# Binding a helix and its neighbouring loops on a DUF2241 protein

This site on a DUF2241 domain-containing protein posed a problem of mixed chemistry. A charged helix lay beside loops bearing valine, proline and aromatic side chains, so a binder had to satisfy polar groups while covering greasy surface. The structures and outcomes discussed here are model predictions, plausible but untested by experiment.

Target sequence: MSGETDLDRLLSGLDPELHEGVYVFATLPEDVPGLNPVMTFTEAEGRTVVLPAEEADRAGVPYVSPSAWITLRVHSSLEAVGMMAAIATALTEAGISCNAVSAYHHDHLFVPWPRARDAVDVLHALGRR

Starting binder, a 66-residue minibinder: MKVYTFEFYIGDELKEASIPEEDPSQTRYTKYKDELYELDFRKDEDGNIEVDYDGDVPIEIKERKR

Below, target residues are always labelled as such, and all others belong to the binder. At the start, strand 2 met the target's helix. On strand 3, R28 formed a salt bridge with target D57 and hydrogen-bonded to the backbone of target V61, while Y29 lay against target Y63 and P66. K31 and, on strand 4, L36 covered target V22 and W113. Each design was made from the template, the best binder so far, and compared with it.

## The helix and the loop that follows it

The first design combined T5S, F6Y, S18A and D23S. Only S18 had steady contacts: a backbone-to-backbone hydrogen bond with target D57 and another bond to the backbone of target R58. On this prediction, the mutations strengthened binding, and all four entered the template. A18 kept only the bond to target D57, which needs no side chain. E16 gained contact with target R58, and Q26 traded contact with target P62 for a backbone bond to target G60. A small shift in fit may have helped, but no mutation could be credited individually.

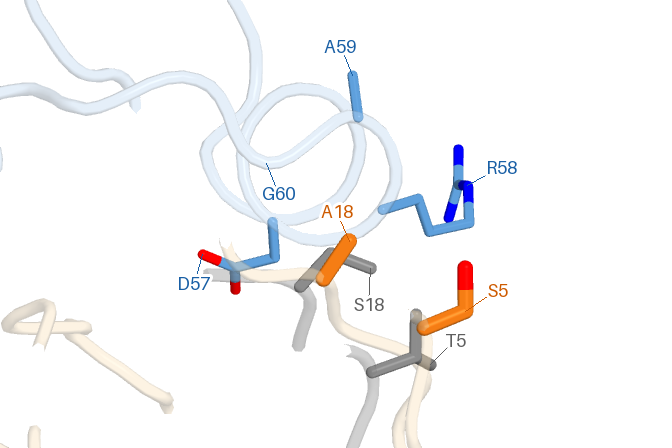
S18A and T5S are shown with target D57 to G60, with old side chains gray, new ones orange and target residues blue. Here and below, any dashes link polar atoms that lie close in one sampled model; some don't hold up in repeat predictions, and the text doesn't count them.

Next came E16L, Q26K, R28M and E35F. E16 had rested against target R58, Q26 and R28 had bonded to the helix-loop junction, and E35 had grazed target W113. With these mutations, the template remained by far the better predicted binder. The model could not place the variant reliably. Methionine offers arginine's long reach without its charge or hydrogen-bond donors, so losing the salt bridge was one plausible cause.

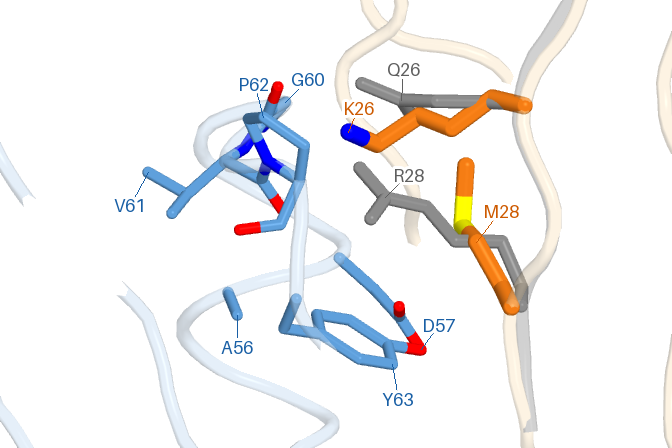
R28M and Q26K are overlaid on the template's pose near target D57, V61 and Y63.

K15Q, E16D, Y29W and L36E altered three strands. K15 had paired with target E54, E16 had met target R58, and Y29 and L36 had shared target P66. Applied to this binder, the set was predicted to be highly detrimental. No dependable complex emerged. Glutamate at 36 probably suited its nonpolar surroundings poorly, and tryptophan may have crowded position 29.

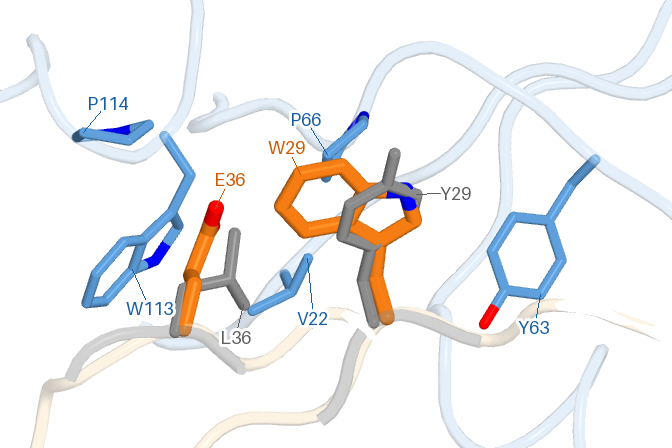
Y29W and L36E are overlaid on the template's pose near target V22, Y63, P66 and W113.

Another design carried M1G, R28S, K31Y and D34N. R28 had bridged target D57 and V61, K31 had covered target V22 and W113, and M1 and D34 had been peripheral. On this prediction, binding became much weaker. S28 still hydrogen-bonded to target D57, but the salt bridge and contacts with target V61 and Y63 disappeared. Y31 retained only target W113. One short polar side chain apparently could not do arginine's several jobs, although the accompanying losses also mattered potentially.

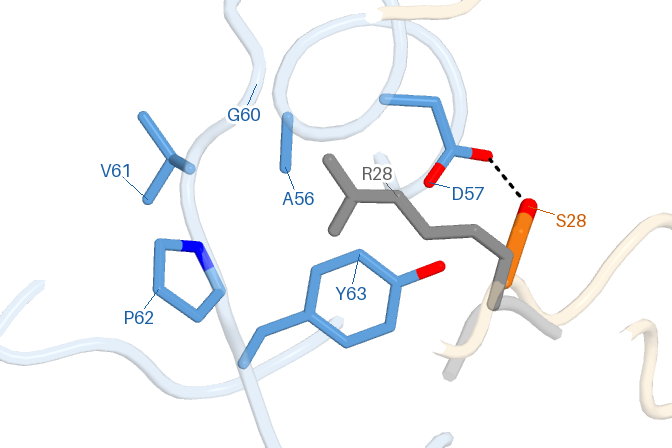
R28S is shown with target D57, V61 and Y63.

## Strand 3 and the aromatic surface

V3M, E16D, Y29P and K31R followed. V3 had brushed target A59 and G60, E16 had met target R58, and K31 had lain on target V22 and W113. Y29 had contributed both its ring and a backbone bond to target Y63. The template was predicted to remain far superior, and the variant's placement was uncertain. Proline lacks both an aromatic ring and a backbone NH, so it may have disrupted the strand and its contacts together.

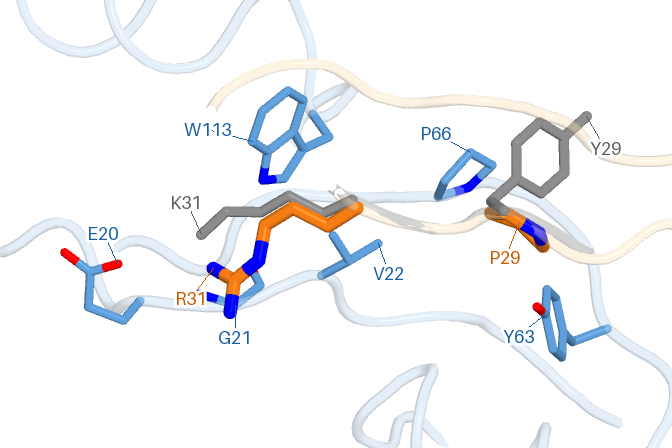
Y29P and K31R are overlaid on the template's pose near target V22, Y63 and W113.

A18S, P20N, R28M and K31Y changed residues facing target D57 (A18 and R28), target G60 (P20, lightly) and target W113 (K31). Applied together, they were predicted to harm binding severely. No convincing arrangement was found. Serine at 18 had been accommodated in the starting binder, making the loss of R28 a likelier culprit.

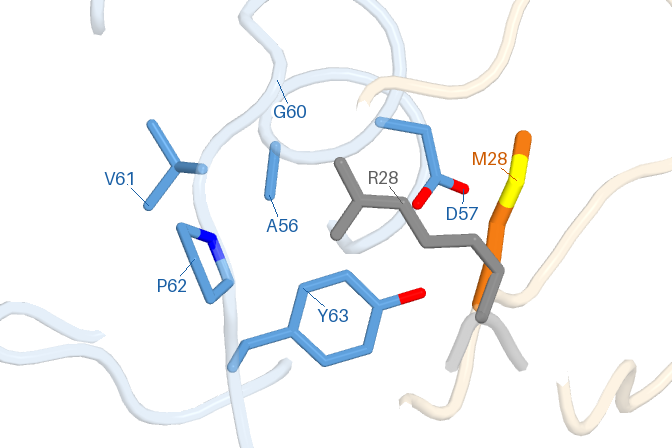
R28M is shown with target D57, V61 and Y63.

The next design held K15R, P24D, Q26L and K31P. K15 had paired with target E54, Q26 had bonded to target G60, K31 had covered target V22 and W113, and P24 had no steady partner. On this prediction, binding was about the same, and the template stayed. R15 lost the salt bridge, L26 settled against target G60 and P62, and P31 kept both of lysine's partners. Position 31 therefore seemed to need hydrocarbon surface more than charge.

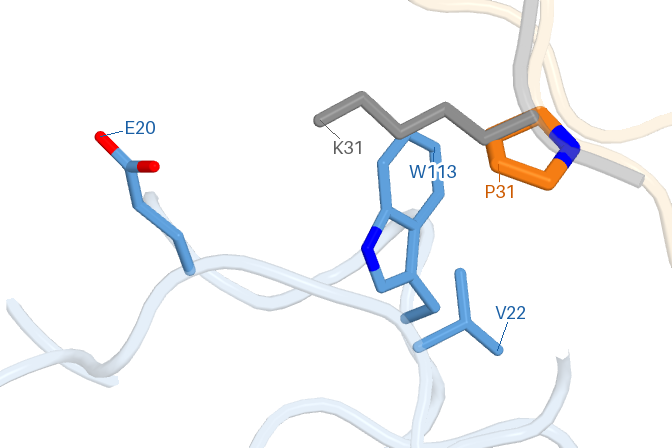
K31P is shown with target E20, V22 and W113.

## Strand 2 and its neighbours along the helix

E16Q, A18Y, R28L and L36F replaced residues contacting target R58 (E16), target D57 (A18 and R28) and target V22, P66 and W113 (L36). The template was expected to bind far better than this variant, whose binding mode went unresolved. Leucine could not reproduce arginine's polar bonds, and the two new rings may have been too bulky.

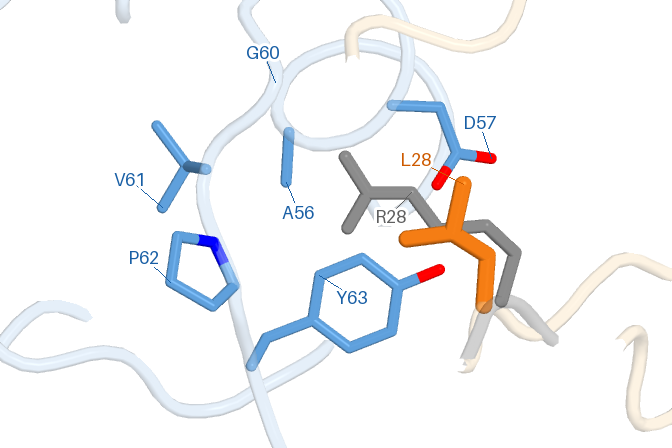
R28L is overlaid on the template's pose near target D57, V61 and Y63.

E16T, A18S, K31P and R64V came next. E16 and A18 had faced target R58 and D57, K31 had faced target V22 and W113, and R64 had no lasting contact. Applied to this binder, they were predicted to be roughly neutral and were not retained. T16 still met target R58, S18 regained its bond to that residue's backbone, and P31 preserved lysine's contacts. Negative charge at 16 thus appeared dispensable.

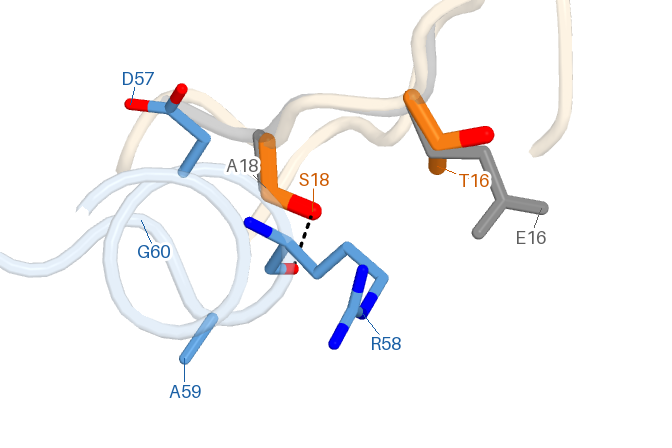
A18S and E16T are shown with target D57 to G60.

A17V, Q26G, R28Y and T30A surrounded target D57, which A17 had touched, R28 had paired with and T30 had skimmed. Q26 had bonded to target G60. On this prediction, binding weakened greatly, with no trustworthy placement. Tyrosine supplied bulk but no positive charge, and glycine may have loosened strand 3.

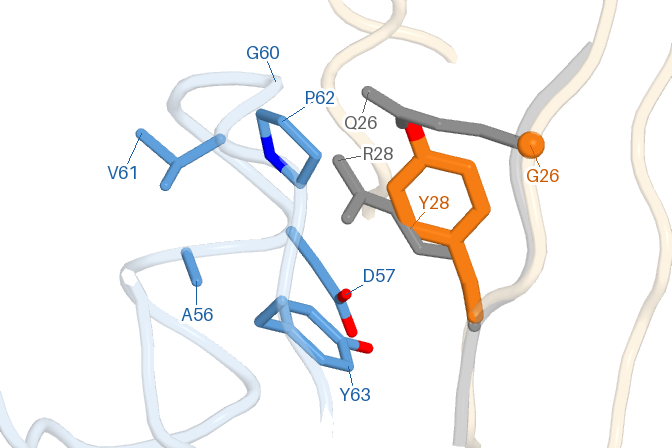
R28Y and Q26G are overlaid on the template's pose near target D57, G60 and P62.

E16D, A17R, A18V and L36E changed three consecutive residues facing target D57 and R58, plus the leucine beside target W113. The template remained much the stronger predicted binder. The variant found no well-defined position despite keeping R28. Larger side chains may have obstructed strand 2's close approach, while glutamate again introduced charge into a nonpolar patch.

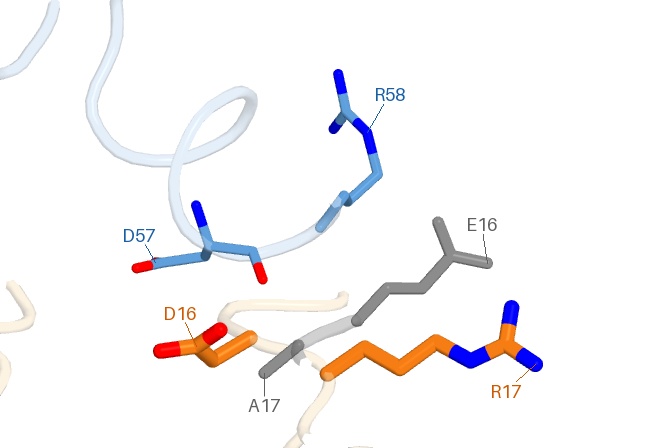
A17R and E16D are overlaid on the template's pose near target D57 and R58.

## The valine and tryptophan patch

Among Y6F, Y9K, K31A and E45K, only K31 had steady target contacts, with target V22 and W113. Applied to this binder, the mutations were predicted to be detrimental. A31 reached only the tryptophan, and A17 lost contact with target D57, although Q26 gained target P62. Alanine was perhaps too small to span the patch, but indirect effects of the other mutations remained possible.

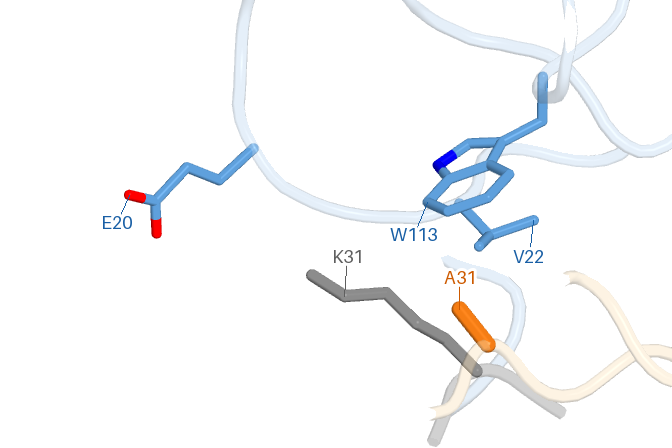
K31A is shown with target E20, V22 and W113.

M1S, K2E, Q26I and K31P followed. M1 had made only glancing contacts and K2 no steady ones, while Q26 had bonded to target G60 and K31 had covered target V22 and W113. On this prediction, binding strengthened, and this design became the template. I26 lay against target P62, and P31 kept both nonpolar partners. Because K31P had appeared in two neutral designs, it probably did not explain the gain alone. Isoleucine, which favors strands and suits a proline ring as a neighbour, may have contributed, as may the terminal mutations.

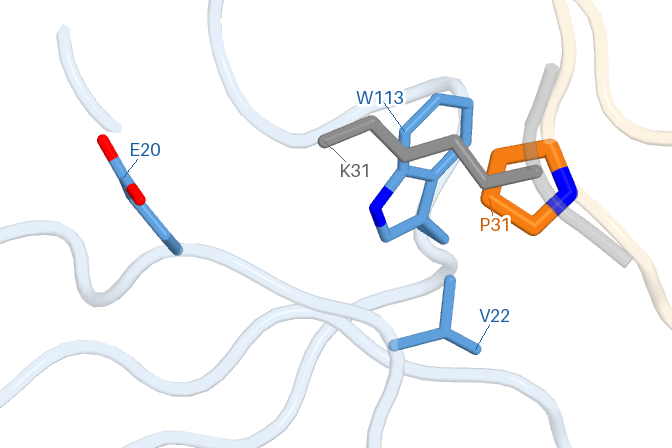
K31P is shown with target E20, V22 and W113.

I26E, P31E, D34E and E35L replaced the residues covering target P62 (I26) and target V22 and W113 (P31), plus two that skirted the tryptophan. The new template was predicted to bind far better. The variant could not be positioned with confidence, plausibly because two nonpolar contacts now faced carboxylates, which are costly to remove from water.

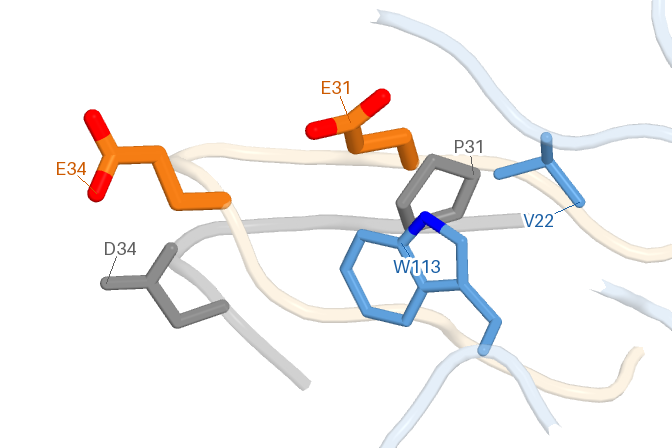
P31E and D34E are shown with target V22 and W113.

K15M, E16D, E35D and L36V were then combined. L36 had touched target P66, W113 and P114, and E16 had met target R58. K15 and E35 had only grazed target E54 and W113, respectively. The set was predicted to be strongly detrimental, and the complex was poorly defined. Valine may have fallen short of leucine's partners, though E16D was also suspect.

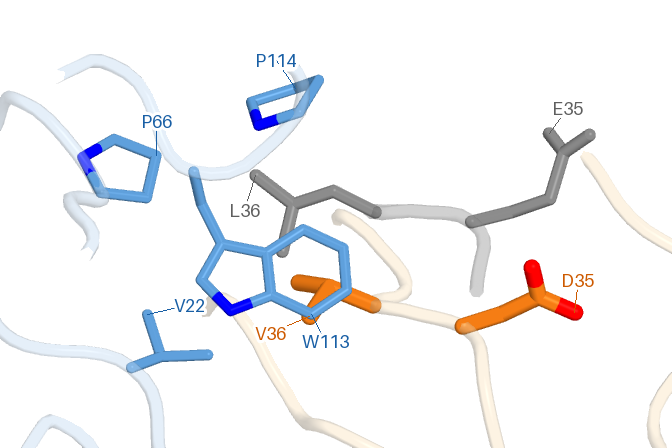
L36V and E35D are shown with target V22, P66, W113 and P114.

## Across the central strand

P20L, R28Q, P31H and D34Q changed residues touching target G60 (P20) and target W113 (P31 and, faintly, D34). R28 had bonded to the backbones of target A56 and V61 besides pairing with target D57. On this prediction, binding was much weaker, and no reliable geometry emerged. Glutamine can donate hydrogen bonds, but it is shorter and neutral, so it probably could not sustain that network.

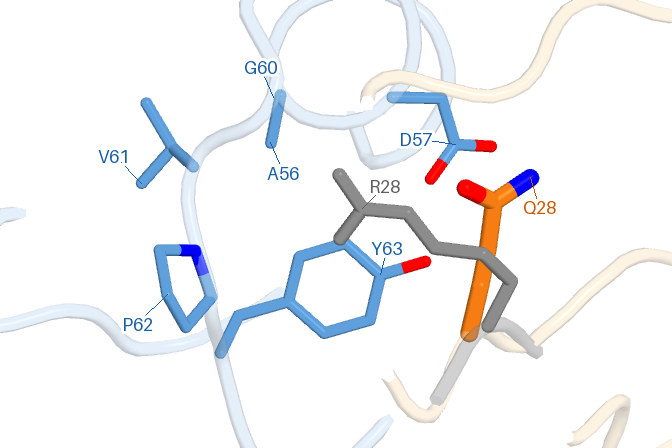
R28Q is overlaid on the template's pose near target A56, D57 and V61.

Next were A17Y, I26V, T27F and R28M. A17 and T27 had brushed the target's helix and target Y63, respectively, I26 had covered target P62, and R28 had held its polar network. The template stayed far ahead in predicted binding. The variant's orientation was doubtful, suggesting that added aromatic surface could not compensate for the missing arginine.

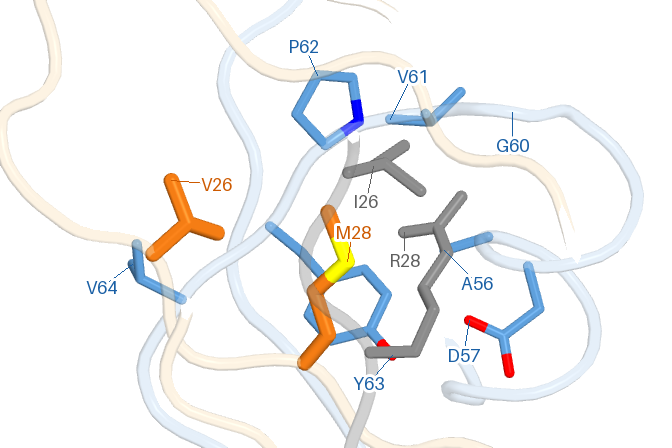
R28M and I26V are shown with target D57, V61, P62 and Y63.

K15V, E16D, Y29F and E35Q altered the contacts of E16 with target R58 and of Y29 with target Y63 and P66, along with two marginal positions. Applied to this binder, they were predicted to be very harmful, leaving no credible complex. The earlier contacts did not explain this well, since phenylalanine retains the ring and backbone. E16D appeared only in much poorer designs, and aspartate favors strands weakly, but it was never tested alone.

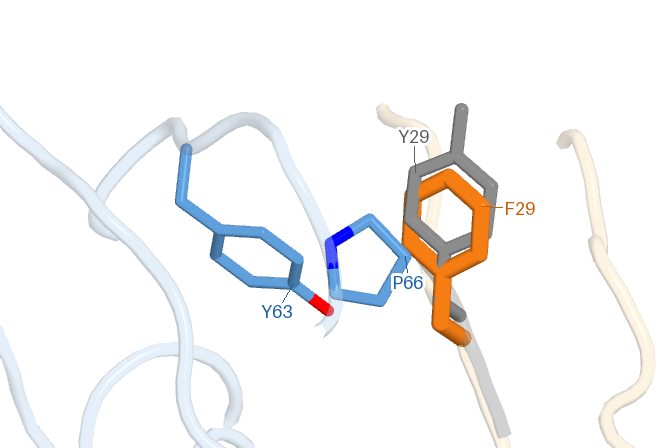
Y29F is shown with target Y63 and P66.

## What the site asks of a binder

The best design carried M1S, K2E, T5S, F6Y, S18A, D23S, Q26I and K31P. It had a confidently modelled interface and was predicted to bind far better than the starting binder.

Final binder: SEVYSYEFYIGDELKEAAIPEESPSITRYTPYKDELYELDFRKDEDGNIEVDYDGDVPIEIKERKR

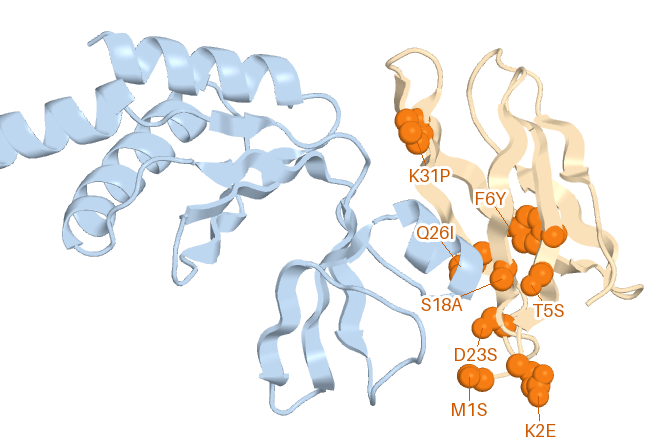
The whole final complex is shown with the target pale blue, the binder pale orange and side chains differing from the start as orange spheres.

Because mutations always came in groups, preferences at individual positions remain inferences. The predictions favored arginine at 28, pairing with target D57 and bonding to the backbones of target A56 and V61. Every design that replaced it fared much worse, as did those replacing Y29 or L36, which covered target Y63, P66, W113 and P114 between them.

Around this core, the predictions favored isoleucine at 26 against target P62 and proline at 31 across target V22 and W113. Along the helix, they favored a small residue at 18, preserving the backbone bond to target D57, and glutamate or threonine at 16. They argued against aspartate at 16, bulky side chains at 17 and 18, and negative charge at 26, 31 or 36, where the target offered nonpolar surface.